A proline sits in a loop of Holliday junction resolvase, an enzyme that cuts four-way DNA junctions. Its ring offers a small nonpolar foothold within a site made of glycine-containing loops and a helix bearing both greasy and charged side chains. Here a 93-residue helical minibinder is varied against that site.

Target sequence: MNSREKGKRGERQLANILKEYGYEARRNQQYCGANGDADVVGLPGVHIECKWVEKLNLDSAMEQAIRDAKEGEIPAVFHKKNKREWYVTLRLKHFMKIYEVFEKFLRR

Starting binder: MKEELLKVLREAKKELKDILENYKLSEADANIVKSAIEAIEQLEKKLKSNKMSVKEVIMQLLFWLLWMEVMAPDNPVIIKFAKEFQKKVDALR

Here is the predicted structure of the unmutated complex.
């Protein structure tokens, strides 16, 4: 499977997983690559960069996600290796905002 | 209770759209509002289709109202909206 086909397979798999969590997620099928659209859409507030690669340059992937995300969105890299589970990487500052909401929710 | 919650979701969506139309928001704050609208639209669909219970929708709406406070803490229009609708959600519980 060439890298383009593996990239499409990763996006479909991730979108299907997010649908199992109840989101209207899908692959972004826009042909205009210049606008920096997310690879998978339908997770509100999150800009998704999807990587299925065996040697991930995490810094480069995060820089791409940050560059392409809209201001106010969380840039996130969803990434996987063969025969491994999916991981999500985001900046510490955004994780701490999620954690703050979690704490506020627990106190109600 | 389902019908009351649907009214609150529609009201929240309408007020957020009015905020986008009537206030000059930073790019970040405008995108936070747009993301909340998208989330509320998904909740409305799940409630109408019975894919999510009334209780789950209430809890997720509350999460989004708190999210707006955390993400736009210095925007008085957004904070007023979030606090006002938290009261409306609490009245449904």
């Amino acid at each position: 499977m060439n890298s383009r086909e593996k990239g499409k397979r990763g996006e479909r798999q991730l979108a299907n997983i997010l649908k199992e969590y109840g989101y209207e997620a899908r692959r972004n099928q826009q042909y205009c690559g210049a606008n920096g659209d997310a690879d998978v859409v339908g997770l509100p507030g999150v800009h998704i960069e999807c990587k299925w690669v065996e040697k991930l340059n995490l810094d480069s992937a995060m820089e791409q996600a940050i560059r392409d995300a809209k201001e106010g969105e969380i840039p996130a890299v969803f990434h996987k290796k063969n025969k491994r589970e999916w991981y999500v990487t985001l900046r510490l500052k955004h994780f701490m905002k999620i954690y703050e909401v979690f704490e506020k929710f627990l106190r109600r | 209770m389902k019908e009351e919650l649907l009214k609150v979701l529609r009201e929240a969506k309408k007020e957020l759209k009015d905020i986008l139309e009537n206030y000059k928001l930073s790019e970040a704050d405008a995108n936070i509002v747009k993301s909340a609208i998208e989330a509320i639209e998904q909740l409305e669909k799940k409630l109408k289709s019975n894919k999510m219970s009334v209780k789950e929708v209430i809890m997720q709406l509350l999460f989004w109202l708190l999210w707006m406070e955390v993400m736009a803490p210095d925007n008085p229009v957004i904070i007023k909206f979030a606090k006002e609708f938290q009261k409306k959600v609490d009245a449904l519980r």

All structures and outcomes here are model predictions, and none comes from an experiment.

At the start, binder helix 2 runs past the target's loops, including that proline, P44. Helix 3 lies against the target helix carrying K97, V101 and F105, and helix 4 reaches target R108. Every substitution is in the binder, and each step is made from, and compared with, the best design so far.

## Step 1: Changes in three helices

Problem: What does A28P+S35D+F63L+D90N do to the starting binder?

Solution: Predicted affinity decreases sharply. The model cannot place this variant reliably, so only the old contacts offer clues. Binder A28 touches target E71, S35 grazes P44 and G45, F63 rests on V101, and D90 forms a salt bridge with R108. Proline may distort helix 2, and asparagine lacks the charge for that bridge, but no single cause is established.

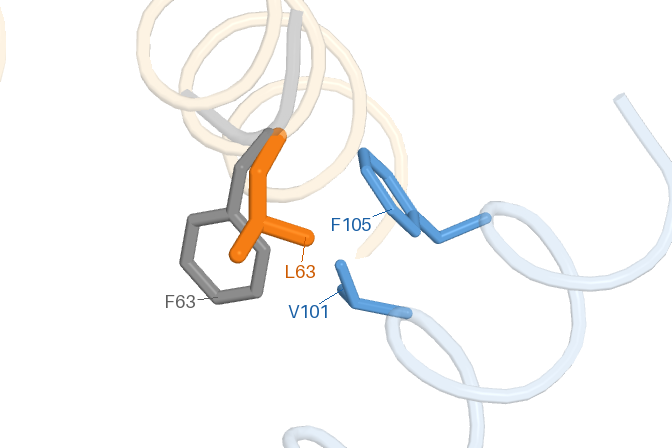
F63L near target V101 and F105, with the variant laid onto the earlier pose; close-ups show old side chains in gray, new ones in orange and target residues in blue. The close-ups each come from a single predicted structure, whose polar contacts are dashed; some don't hold up in repeat predictions, and the text doesn't count them.

## Step 2: The tryptophans of helix 3

Problem: How does E27D+A39Q+W64H+W67F fare?

Solution: The modelled interface deteriorates. Binder W67 spans target I74, K97, I98 and V101, whereas the smaller F67 reaches only I74 and V101. H64 gives up the tryptophan's contact with target P44. On helix 2, D27 still touches target E71 and Q39 adds a hydrogen bond to the P44 backbone, which probably cannot replace the lost aromatic surface.

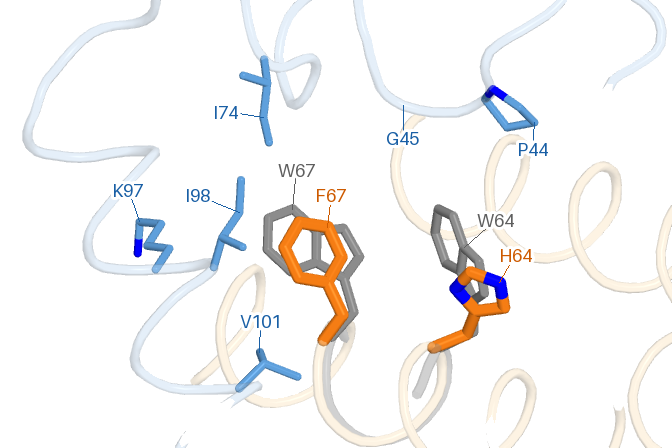
W67F and W64H with target P44, G45, I74, K97, I98 and V101.

## Step 3: Two tyrosines, two smaller side chains

Problem: What follows from K45Y+M59V+F63L+M71Y?

Solution: This variant is far less likely to bind, by the model, and its position on the target is uncertain. Tyrosine cannot reproduce binder K45's salt bridge to target E24. On helix 3, the side chains meeting target F105 and V101 shrink, while the one meeting K97 grows. F63L also appears in step 1, but never alone, so it remains only a suspect.

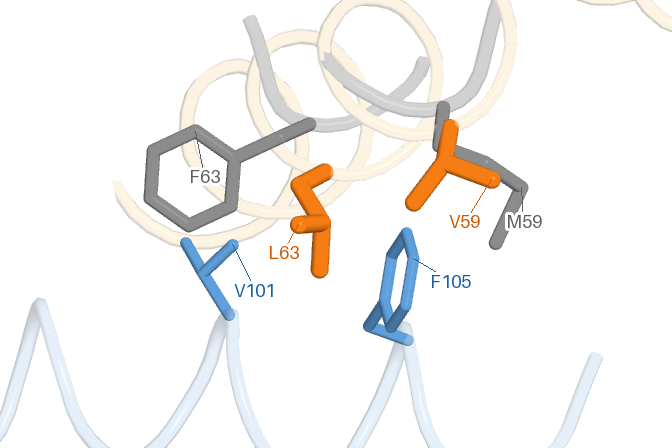
F63L and M59V near target V101 and F105, with the variant laid onto the earlier pose.

## Step 4: A pair of isoleucines

Problem: What happens with E38I+L62I, in helices 2 and 3?

Solution: The result is a predicted gain, and both substitutions are carried forward. Binder I38 meets target P44 as glutamate did, and I62 keeps leucine's partners, target F105 and R108. These unchanged contacts do not explain the gain, though removing a charge beside the proline ring may help.

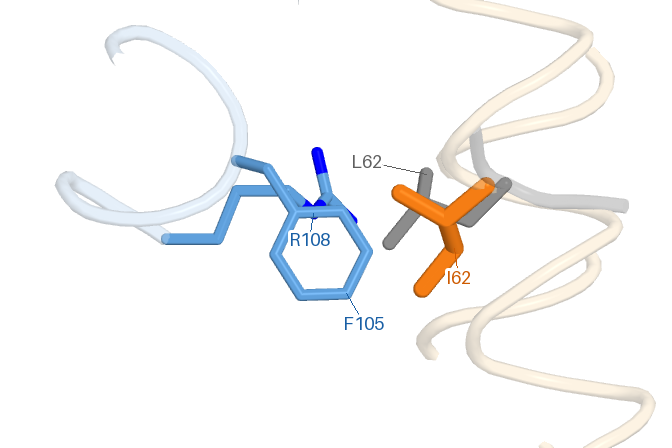
L62I beside target F105 and R108.

## Step 5: Rearranging charges

Problem: How does the design respond to E27I+A39E+K46R+R93Y?

Solution: Predicted affinity decreases steeply. Binder I27 and Y93 remove like-charge pairings with target E71 and R108, although Y93 leaves the interface. R46 preserves the hydrogen bond to the target G22 backbone. E39, however, only skims target P44, where alanine sat snugly. A charge may be unwelcome there, but the contacts hardly account for so large a loss.

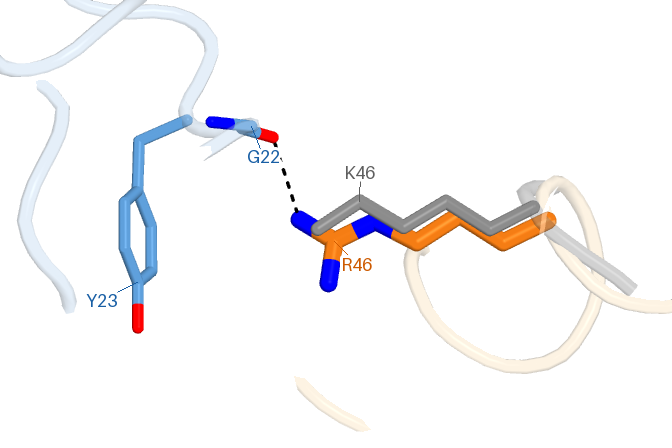
K46R near target G22 and Y23.

## Step 6: Mid-helix and chain end

Problem: What is the effect of Q42E+R93K?

Solution: By the model, the binder is less likely to bind. In the best design so far, binder Q42 lightly brushes target Y23, E24, G42 and P44; E42 brushes only Y23 and E24. Terminal K93 loses arginine's proximity to target R108. Placing a carboxylate near target E24 is a plausible cost, though these faint contacts prove little.

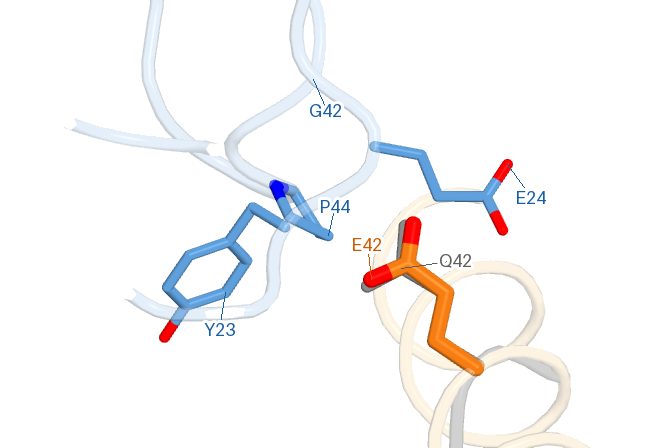
Q42E with target Y23, E24, G42 and P44.

## Step 7: Amides and an arginine

Problem: Where does E4Q+I38Q+K45R+K46N lead?

Solution: The modelled interface improves, and all four substitutions are kept. Binder R45 retains the salt bridge to target E24 and also lies against that residue. N46 maintains the hydrogen bond to the target G22 backbone, Q38 stays on P44, and position 4, in helix 1, remains outside the interface.

The unchanged binder Q42 now hydrogen-bonds to the backbones of target E24 and G42. Helix 2 seems better seated on these loops, though no one substitution can take the credit.

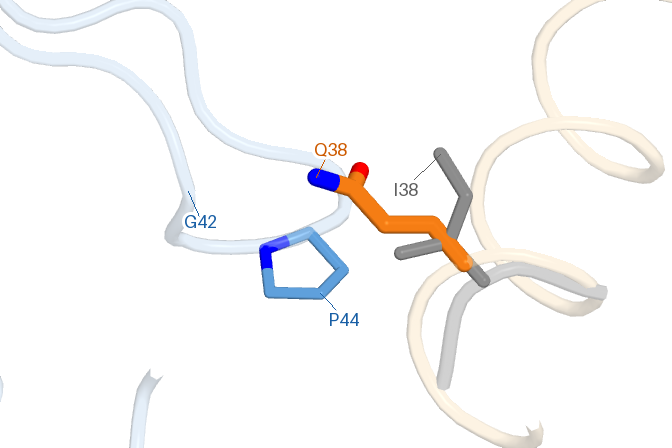
I38Q beside target G42 and P44.

## Step 8: Along helix 2

Problem: What does N31K+Q38V bring?

Solution: It brings a predicted loss. Binder K31 touches target K70 through E73 and forms a salt bridge with E73, but asparagine's hydrogen bond to the E71 backbone disappears. Binder I32 also leaves target G72, while V38 still meets P44. The short amide may position the helix better than a long, flexible lysine does.

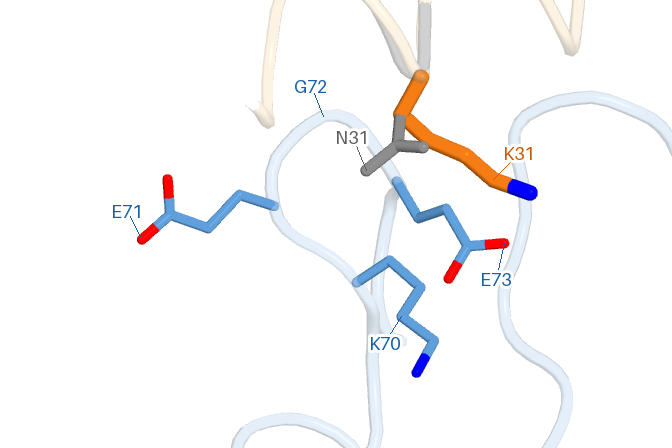
N31K with target K70, E71, G72 and E73.

## Step 9: Phenylalanine and threonine

Problem: How does Q42F+L66T compare?

Solution: The modelled interface deteriorates badly. Binder F42 lies against target G22 and Y23, but its ring cannot make glutamine's backbone hydrogen bonds. On helix 3, T66 trades leucine's contact with target F105 for a hydrogen bond to R108. Binder F63 gains target F105 and E69 pairs with R108, yet W67 loses I74, K97 and I98. This suggests that helix 3 shifts at the expense of its main anchor.

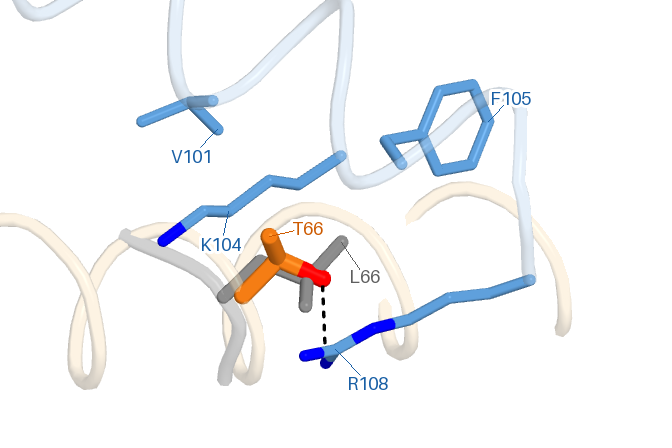
L66T with target V101, K104, F105 and R108.

## Step 10: One larger, one smaller

Problem: What comes of Q42W+Q60A?

Solution: A large predicted loss follows. Binder W42 covers target G22, Y23 and E24 and hydrogen-bonds to the G22 backbone. Glutamine's bonds to target E24 and G42 are gone, as is binder N46's bond to G22, and A60 gives up a faint contact with Y23. The bulky indole seems to disrupt the polar network.

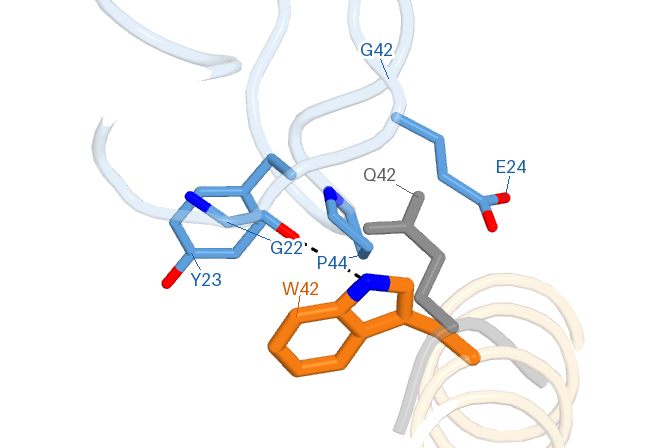
W42 replacing binder Q42 (Q42W), with target G22, Y23, E24, G42 and P44.

## Step 11: A pair of methionines

Problem: What does I32M+Q86M change?

Solution: Predicted affinity holds about level, and neither substitution is kept. Binder M32 loses isoleucine's contact with target G72. On helix 4, M86 lies along target R108 in place of glutamine's hydrogen bond. Arginine offers both a hydrocarbon stem and a polar tip, which may explain this tolerance.

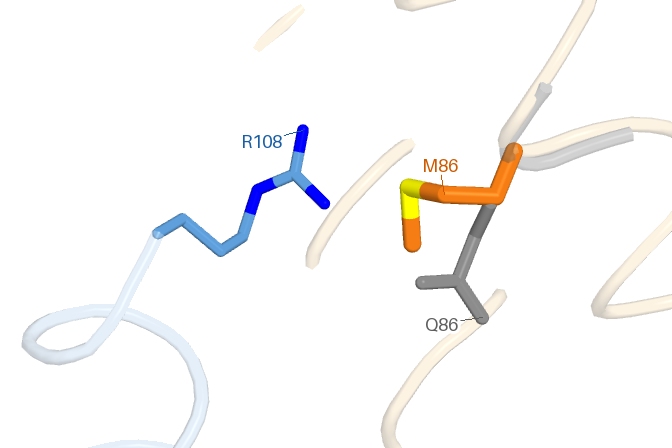
Q86M beside target R108.

## Step 12: Lysine and glutamate

Problem: How does Q42K+D90E turn out?

Solution: The model finds it much less likely to bind. Binder K42 rests on target G22 and Y23, forming neither a salt bridge with E24 nor glutamine's backbone bonds, and N46 loses its bond to G22. Binder E90 keeps the salt bridge to target R108, though Q86 no longer bonds there. Disturbance of the loop network again looks likely, and helix 4 may contribute.

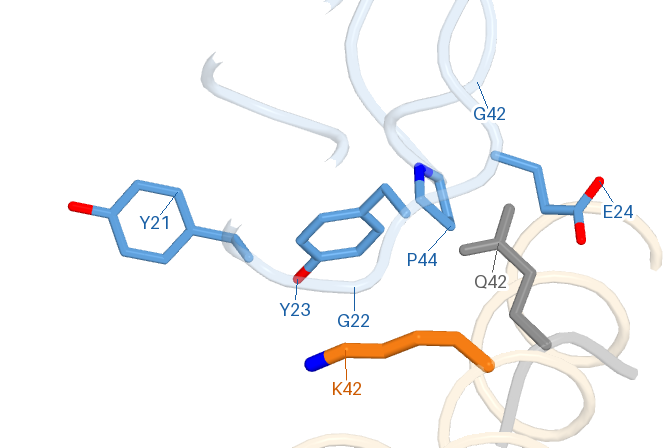
Q42K with target Y21, G22, Y23, E24, G42 and P44.

## Step 13: Two hydroxyls

Problem: What happens with V70T+D90S?

Solution: The modelled interface is essentially as good as before, and the best design so far stands. Binder T70, close to valine in shape, still meets target K97, E100 and V101 and now hydrogen-bonds to K104. S90 replaces the salt bridge to target R108 with a hydrogen bond. Binder I32 leaves target G72, and R93 moves away from R108. Small gains and losses may cancel.

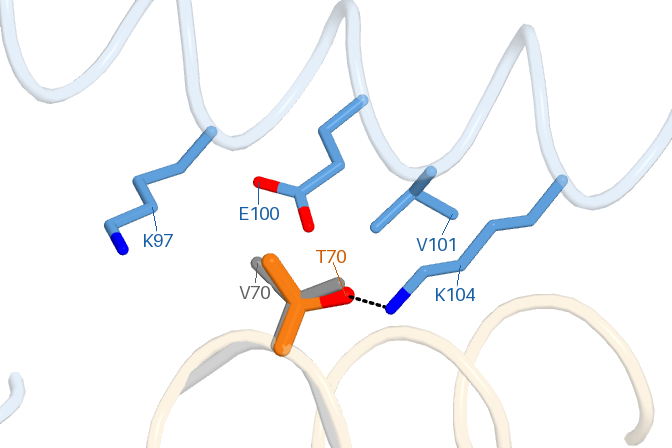
V70T with target K97, E100, V101 and K104.

## Step 14: Adding bulk

Problem: What results from A28R+S35L+Q60F+Q86L?

Solution: Predicted affinity decreases greatly. Binder R28 touches target E71 without forming a salt bridge. L35 swaps serine's hydrogen bond to the target G45 backbone for contact with P44, F60 loses touch with Y23, and L86 rests on R108 without glutamine's bond. Helix 3 gains polar links to target K97 and K104, but binder N31 and I32 leave K70 and G72. Larger side chains may be pushing helix 2 off that loop.

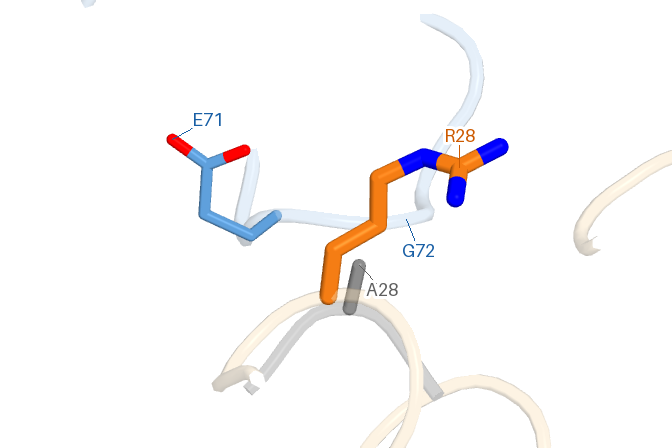
A28R near target E71 and G72.

## Step 15: The loop and helix 3

Problem: What does M52F+Q60R do?

Solution: The binder becomes more likely to bind, by the model, and both substitutions are carried forward. Binder M52, in the loop before helix 3, has no stable partner, whereas F52 lies against target G22. Glycine leaves its backbone exposed to a flat ring. The longer R60 turns a glancing contact with target Y23 into a hydrogen bond, and binder M71 gains target G72. Either substitution, or both, could be responsible.

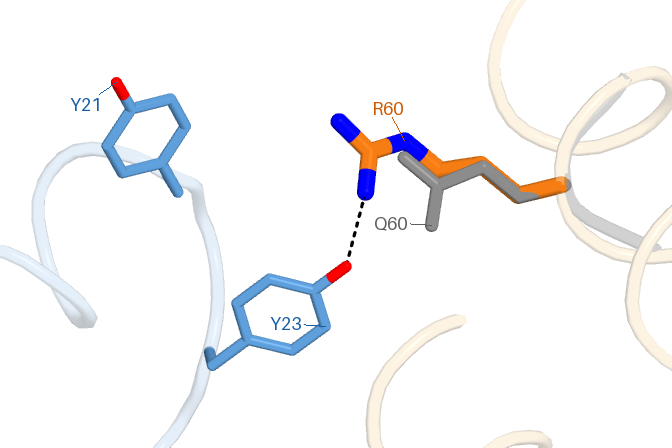
Q60R near target Y21 and Y23.

## Step 16: Leucine and tryptophan

Problem: How does S35L+F52W fare?

Solution: Predicted affinity decreases. Binder W52 keeps target G22, adds Y23 and hydrogen-bonds to the Y21 backbone, while L35 presses on G45 where serine only grazed it. Yet binder N31 leaves target K70, Q38 leaves P44, and Q42, though now touching Y23, loses its bond to G42. The added bulk appears to unseat helix 2.

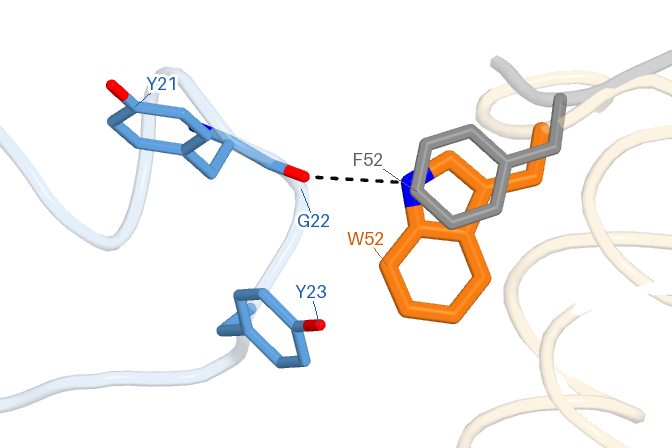
F52W with target Y21, G22 and Y23.

## Step 17: Across the interface

Problem: What is the outcome of Q42E+F52L+M71L+R93M?

Solution: The modelled interface deteriorates severely. Binder E42 keeps the bond to the target E24 backbone, but loses the one to G42 and sets its charge beside E24's. L52 leaves target G22, L71 keeps K97 but loses G72, and M93 only skims R108. Binder R60 gains contacts with target Y21 and Y23, while R45 lies less closely against E24. Repulsion and lost packing probably add up.

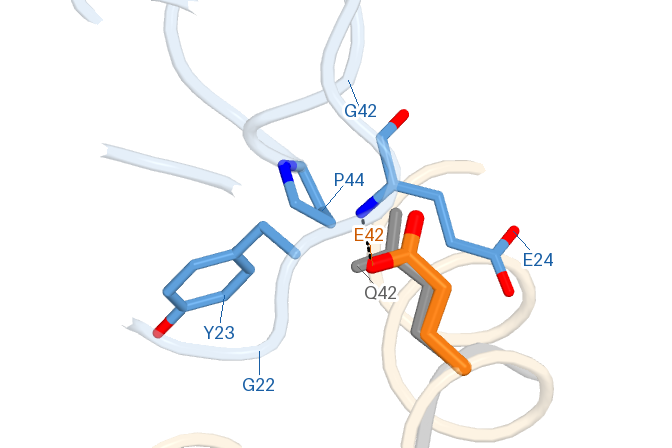
Q42E with target G22, Y23, E24, G42 and P44.

## What this target wants

The best design overall comes from step 15 and differs from the start by E4Q+E38Q+K45R+K46N+M52F+Q60R+L62I. It is far more likely to bind than the starting binder, by the model, and its interface is predicted with confidence.

Final binder: MKEQLLKVLREAKKELKDILENYKLSEADANIVKSAIQAIEQLERNLKSNKFSVKEVIMRLIFWLLWMEVMAPDNPVIIKFAKEFQKKVDALR

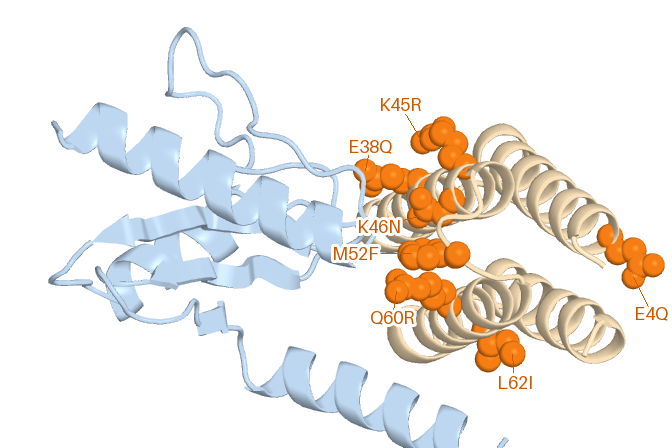
The whole final complex, with the target in pale blue, the binder in pale orange and side chains that differ from the start as orange spheres.

Because substitutions come in groups, preferences at single positions are inferences. On helix 3, the predictions favor large nonpolar side chains. Binder W67 spans target I74, K97, I98 and V101, W64 covers P44, and M59, I62, F63 and L66 meet the surface around V101 and F105.

Against the target's loops, they favor well-placed polar groups: binder N31, Q42 and N46 for backbone hydrogen bonds, R45 for target E24, and R60 for target Y23. Binder F52 adds a flat ring against target G22. Positions 70, 86 and 90 are more forgiving, accepting threonine, methionine and serine respectively in the combinations tried.

The predictions disfavor variants that shrink the helix 3 aromatics, enlarge binder positions 28, 35 or 39, or replace Q42 with a charged or aromatic residue. A new contact appears to be worth little if it displaces those already holding the helices in place.